# Substitutions in a minibinder against an archaeal NIP7 protein

A loop phenylalanine, set among isoleucines beside the edge of a β-strand, marked this site on the target, an archaeal 60S ribosome subunit biogenesis protein NIP7 pre-PUA domain-containing protein.

Target sequence: MMEGRFLNAKEKKPIYSALENQFGVLQKFDSALWMNAKKRVYLVNNDIAEFPIGQIRVDSFGLYIGEFLDPAFRPSVEGSQFISHLATKNILDLTEEQVRLYFQGDAFQIDQSLRGLFLLRSGDDIIGCAAAKDGMLINFHPKTRRIQHFHD

Starting 90-residue minibinder: NRYAILELANIKVRADNPEQVALVVELIAKMLYVALKEHGLTLEELKEAIKKQKVTPPGSEKEYKEALKKAIKKYPKDDAKIIKEVVDSL

All structures and effects on binding described here were computed rather than measured.

In the starting model, the binder's first strand paired with the target backbone at Arg57, Asp59 and Ser60. Its first helix lay against target Leu63 and Phe82, while its second ran from target Ile56 past that loop residue, Phe51, to Asn45 and Asp47. Each mutant was made from the best design so far, called the reference, and compared with it.

## K12A

Binder Lys12, in the first strand, made backbone hydrogen bonds with target Asp59 and Ser60. With alanine there, predicted binding was essentially unchanged, and the reference stayed. Alanine made the same bonds, suggesting that the main chain did the work at this position.

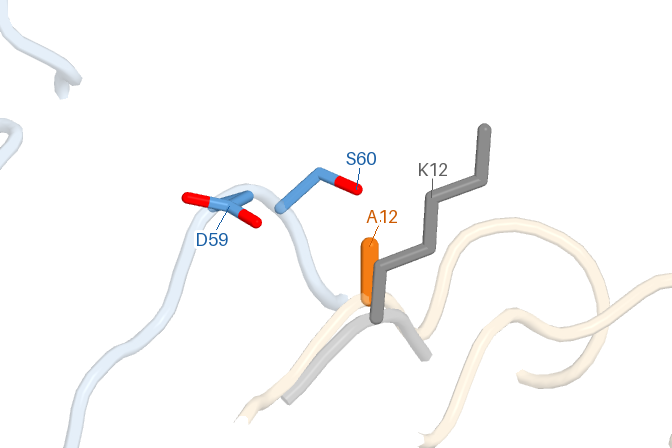
K12A beside target Asp59 and Ser60, with the old side chain gray, the new one orange and target residues blue. These views use one predicted model apiece and draw its polar contacts as dashes; only those that persist from model to model count as bonds in the text.

## I11P

Proline replaced the neighbouring strand residue, Ile11, which only grazed target Ser60 and Phe61. The mutant came out behind in the prediction and was dropped. It could not be placed reliably on the target. Proline lacks an amide hydrogen and restricts the backbone, so it may have distorted the pairing strand.

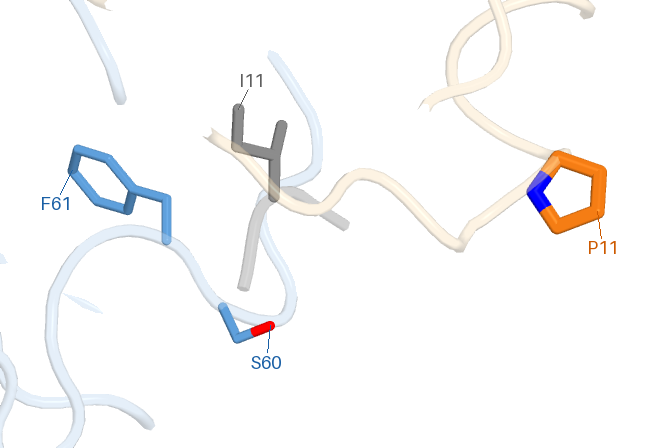
I11P laid onto the reference pose, near target Ser60 and Phe61.

## E7L/V24L

Glu7 in the binder's first helix rested on target Gly62, and Val24 in the second on target Ile56. With both changed to leucine, the modelled interface deteriorated sharply, and neither was kept. No dependable binding arrangement emerged, so contacts could not explain the loss. Crowding by the longer side chain at position 24 was one possibility.

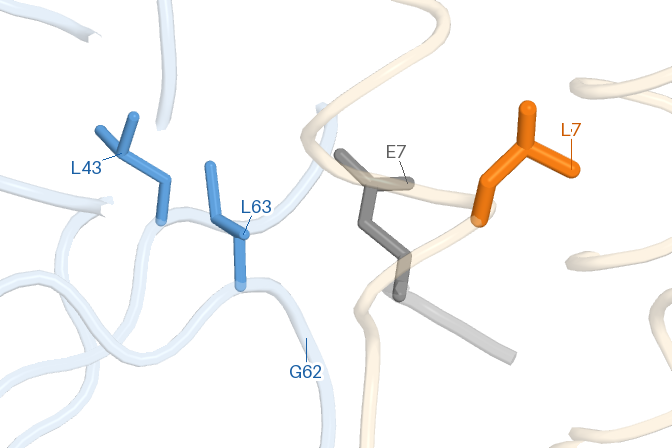
E7L superposed on the reference pose, with target Leu43, Gly62 and Leu63.

## I11V/V24Q

Binder Ile11, at the fringe of target Ser60 and Phe61, became valine, while Val24, against target Ile56, became glutamine. Predicted binding was far weaker, and the reference stood. The binder's placement was again uncertain. Two large losses involving Val24 suggested that a compact hydrophobic residue mattered there, although neither mutant isolated it.

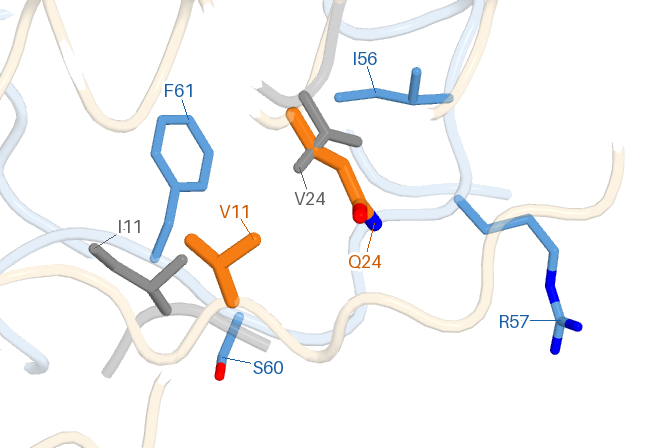
I11V/V24Q laid onto the reference pose, with target Ile56, Arg57, Ser60 and Phe61.

## Y3F

This substitution removed the hydroxyl from Tyr3, whose ring reached from the binder's first helix to target Leu63 and Phe82. The modelled interface improved, and the mutant became the reference. Phe3 kept those partners and also met target Gln81. A wholly nonpolar ring probably settled more easily on this largely hydrophobic patch, with no hydroxyl needing water or a bonding partner.

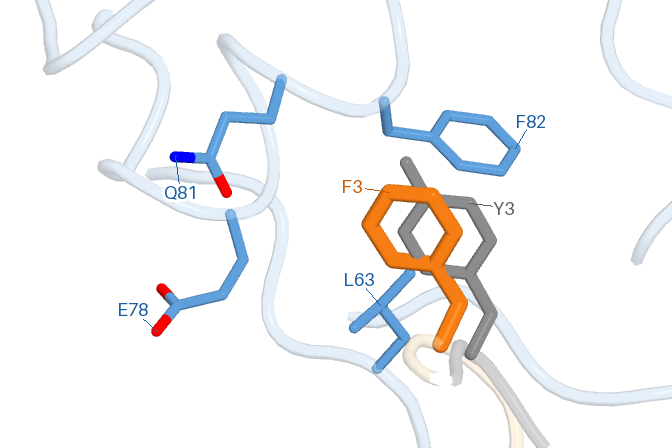
Y3F among target Leu63, Glu78, Gln81 and Phe82.

## E7Q/K30L

Binder Glu7, now touching target Gly62 and Leu63, became glutamine. Leucine replaced Lys30 of the second helix, which lay against target Asp47 and Ile48 and hydrogen-bonded to the Asp47 backbone. The mutant was predicted to bind more tightly, and both substitutions were carried forward.

Gln7 stayed on target Gly62 and bonded to the backbone of Asn45, plausibly because an amide can donate a hydrogen bond where a carboxylate cannot. Leu30 gave up the lysine's bond but fitted against target Ile48 and Phe51, natural partners for an aliphatic side chain. Either change, or both, could have supplied the gain.

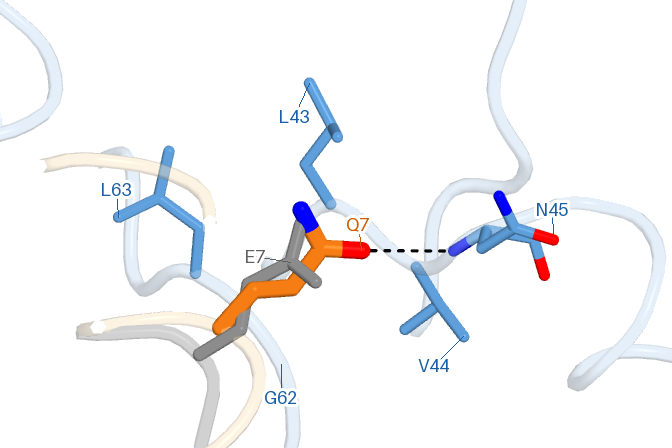
E7Q with target Leu43, Val44, Asn45, Gly62 and Leu63.

## L6Q/E38Q

Glutamine replaced both Leu6, which touched target Leu63 from the first helix, and Glu38, which sat late in the second helix near the like charge of target Asp47. This pair came out behind in the prediction and was set aside. Gln6 still reached Leu63, and Gln38 hydrogen-bonded to target Asn45 and Asp47, but binder Arg2 lost its bond to target Gln81. The cost of a polar group at position 6 may have outweighed the new bonds.

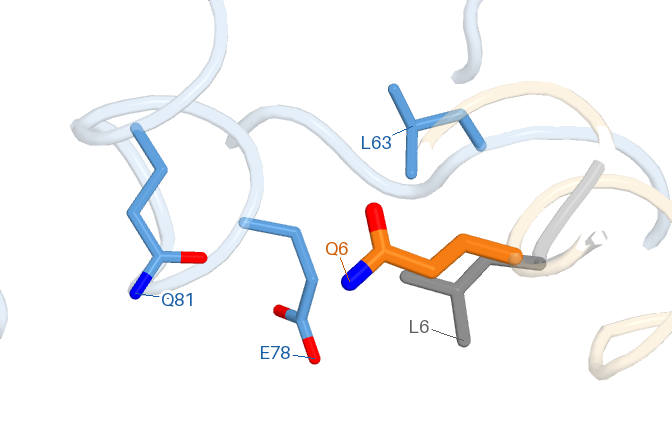
L6Q beside target Leu63, Glu78 and Gln81.

## H39Y/P57Y

Tyrosines went in for binder His39, a second-helix residue that just brushed target Asn45, and binder Pro57, a loop residue with no persistent target contact. Predicted binding was stronger, making this the new reference. Tyr39 leaned on Asn45 and hydrogen-bonded to it, and binder Glu38 gained a bond to the same residue. Tyr57 found no lasting partner on the target. The longer reach of Tyr39 offered the simplest explanation, but an indirect effect of the loop could not be excluded.

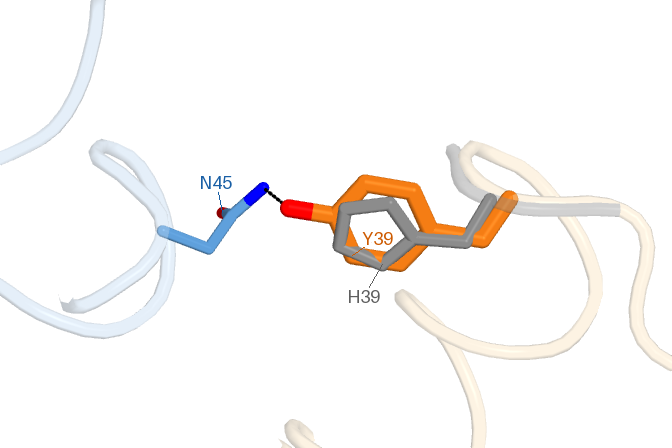
H39Y next to target Asn45.

## I11L/E38Q

Binder Ile11, by now resting on target Phe61, became leucine. Glu38, bonded to target Asn45 but still near Asp47, became glutamine. The mutant came out ahead in the prediction, and both substitutions entered the reference.

Gln38 bonded to Asn45 and Asp47, whereas Leu11 only skimmed target Ser60 and Phe61. Binder Gln7 recovered its bond to the Asn45 backbone, which had lapsed, while Tyr39 lost its packing there and Asn10 lost a main-chain bond to target Gly62. Trading charge repulsion for a hydrogen bond probably helped, which also cast suspicion on L6Q in the earlier pair, though E38Q was never tested alone.

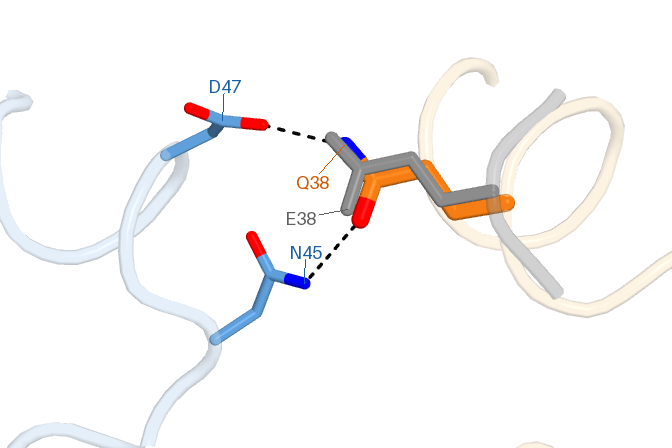
E38Q facing target Asn45 and Asp47.

## V34I/Q38N

In the binder's second helix, Val34, against target Asn45 and Ile48, grew to isoleucine, and Gln38, bonded to target Asn45 and Asp47, shrank to asparagine. The modelled interface deteriorated, so the reference was retained. Ile34 added contact with Asp47, but Asn38 hardly reached its former partners. Being a methylene shorter probably left its amide out of bonding range.

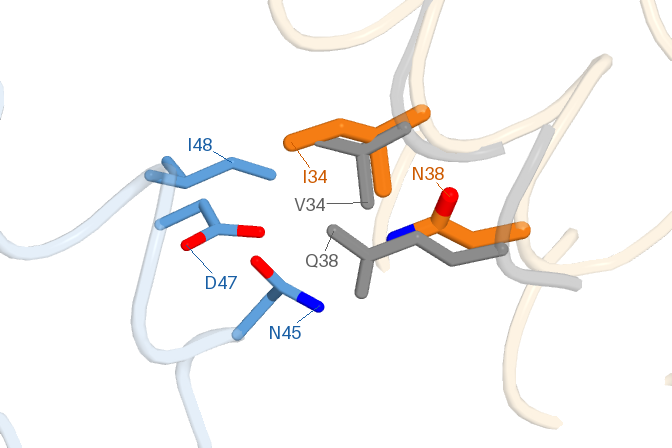
V34I/Q38N with target Asn45, Asp47 and Ile48.

## F3W/L11A

Tryptophan replaced binder Phe3, which covered target Leu63, Gln81 and Phe82, and alanine replaced Leu11, in marginal contact with target Ser60 and Phe61. The prediction put this mutant about level with the reference, and it was not adopted. Trp3 extended to target Glu78, Ala11 remained peripheral, and binder Val13 lost touch with target Ile56. Unless opposing effects cancelled, position 3 accepted a larger ring and position 11 needed little bulk.

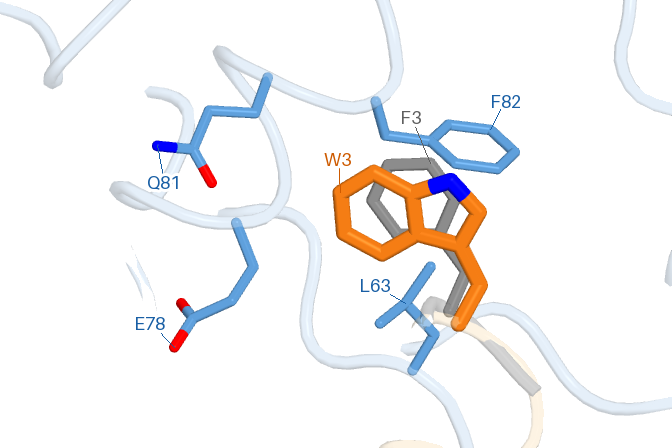
F3W among target Leu63, Glu78, Gln81 and Phe82.

## F3E/L27I

Here binder Phe3, on that same patch, became glutamate, and Leu27, which met target Phe51 and Ile53 from the second helix, became isoleucine. The mutant was predicted to bind more weakly and was discarded. Ile27 kept the leucine's partners, while Glu3 retained target Leu63 and Phe82 but lost Gln81. A charge against nonpolar side chains seemed the likelier cost, although the different branching of isoleucine might have contributed.

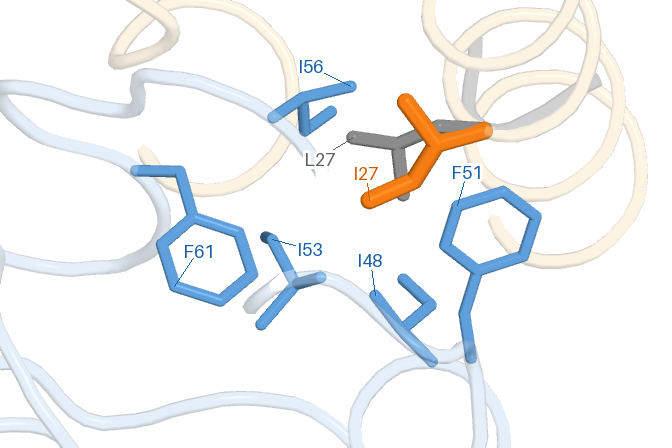
L27I with target Ile48, Phe51, Ile53, Ile56 and Phe61.

## L6R/Y39M

Binder Leu6, touching target Leu63 and Glu78, became arginine, and Tyr39, hydrogen-bonded to target Asn45, became methionine. Predicted binding was weaker, and neither change was kept. Arg6 touched Glu78 without forming a salt bridge and left Leu63. Met39 lay against Asn45 with no hydrogen bond. Both losses could have mattered, and the return of binder Asn10's main-chain bond to target Gly62 evidently did not compensate.

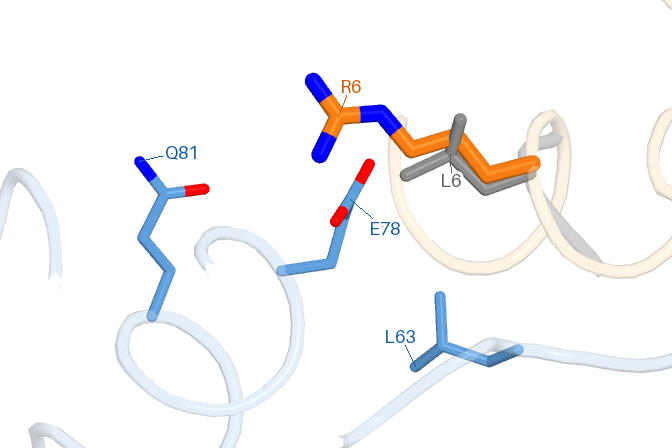
L6R near target Leu63, Glu78 and Gln81.

## R2Y/V34A

Tyrosine replaced first-helix Arg2, which bonded to target Gln81, and alanine replaced binder Val34, seated on target Asn45 and Ile48. In the prediction this mutant fell behind, leaving the reference in place. Tyr2 scarcely met Gln81, and Ala34 had only a glancing contact with Asn45. Binder Asn10 regained its main-chain bond to target Gly62, but Gln7 lost its bond to Asn45 and Leu30 came off target Phe51. Each substitution removed a direct interaction, and together they may have shifted the helices.

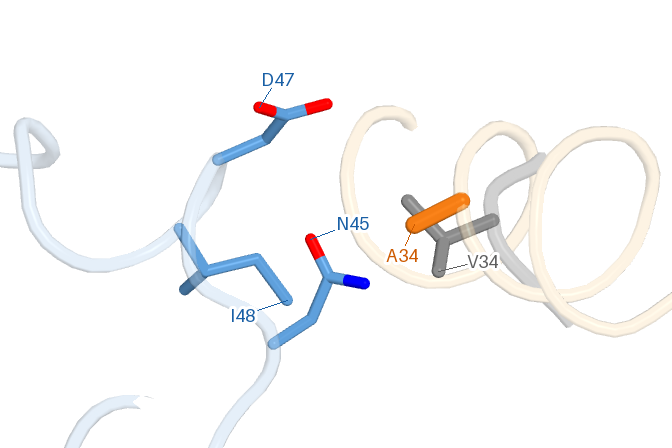
V34A beside target Asn45, Asp47 and Ile48.

## L23I/L30Y

Two leucines of the binder's second helix changed: Leu23, against target Phe51, Gln55 and Ile56, to isoleucine, and Leu30, against target Ile48 and Phe51, to tyrosine. The modelled interface deteriorated greatly, and the mutant was dropped.

Ile23 exchanged Phe51 for target Pro52, while Tyr30 kept the leucine's partners and added packing and a hydrogen bond with target Asp47. Elsewhere, binder Glu26 left Phe51, Gln7 lost its bond to target Asn45, and Asp16 lost a salt bridge with target Arg57. The bulky ring, the β-branched isoleucine or both may have unseated the helix around Phe51.

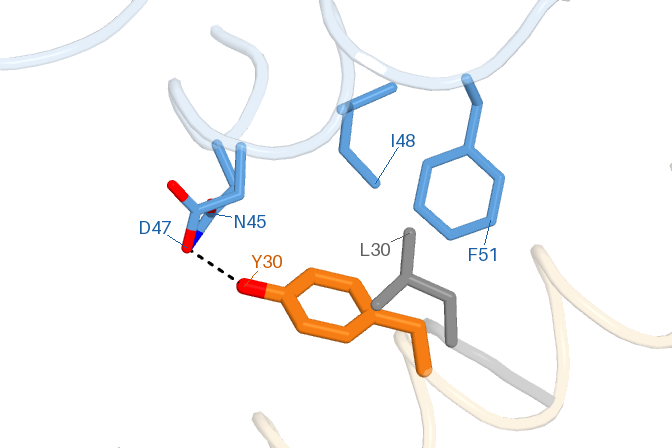
L30Y with target Asn45, Asp47, Ile48 and Phe51.

## V25A

Val25, in the binder's second helix but without sustained target contact, was trimmed to alanine. Predicted binding stayed about the same, as did the reference. Ala25 likewise lay outside the interface, which probably explained the indifference, although binder Asn10 regained its main-chain bond to target Gly62.

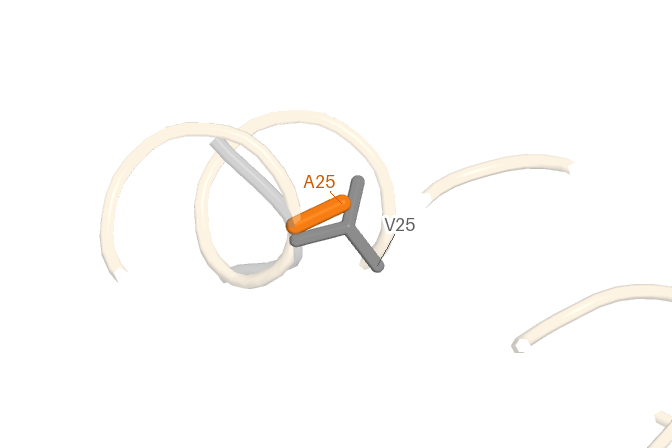
V25A, with no target residue close enough to be drawn.

## The design carrying Y3F/E7Q/I11L/K30L/E38Q/H39Y/P57Y

The best design overall was the reference established by I11L/E38Q. It came out far ahead of the starting design in the prediction, with a confidently modelled interface.

Final sequence: NRFAILQLANLKVRADNPEQVALVVELIALMLYVALKQYGLTLEELKEAIKKQKVTYPGSEKEYKEALKKAIKKYPKDDAKIIKEVVDSL

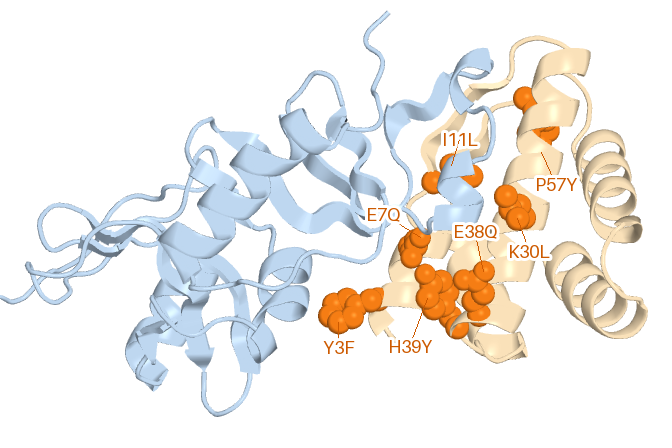
The whole final complex, with the target pale blue, the binder pale orange and side chains that differ from the start as orange spheres.

## What the target wanted from a binder

The predictions favored a binder whose residues 10 to 14 paired through their backbone with the target strand, flanked by hydrophobic contacts from both helices. On one side, an aromatic ring at position 3 and leucine at 6 suited the patch around target Leu63 and Phe82. On the other, leucines at 23, 27 and 30 surrounded target Phe51, with valines at 24 and 34 meeting target Ile56 and Ile48. Near target Asn45 and Asp47, the models preferred neutral hydrogen-bonding side chains with enough reach: glutamine at 7 and 38, and tyrosine at 39.

The predictions argued against proline in the pairing strand. On the less certain evidence of paired substitutions, they also disfavored an acid at 3 or 38, polar or charged residues at 6, replacing Arg2 or Val24, shortening the side chains at 34 or 38, and adding bulk or β-branching around target Phe51.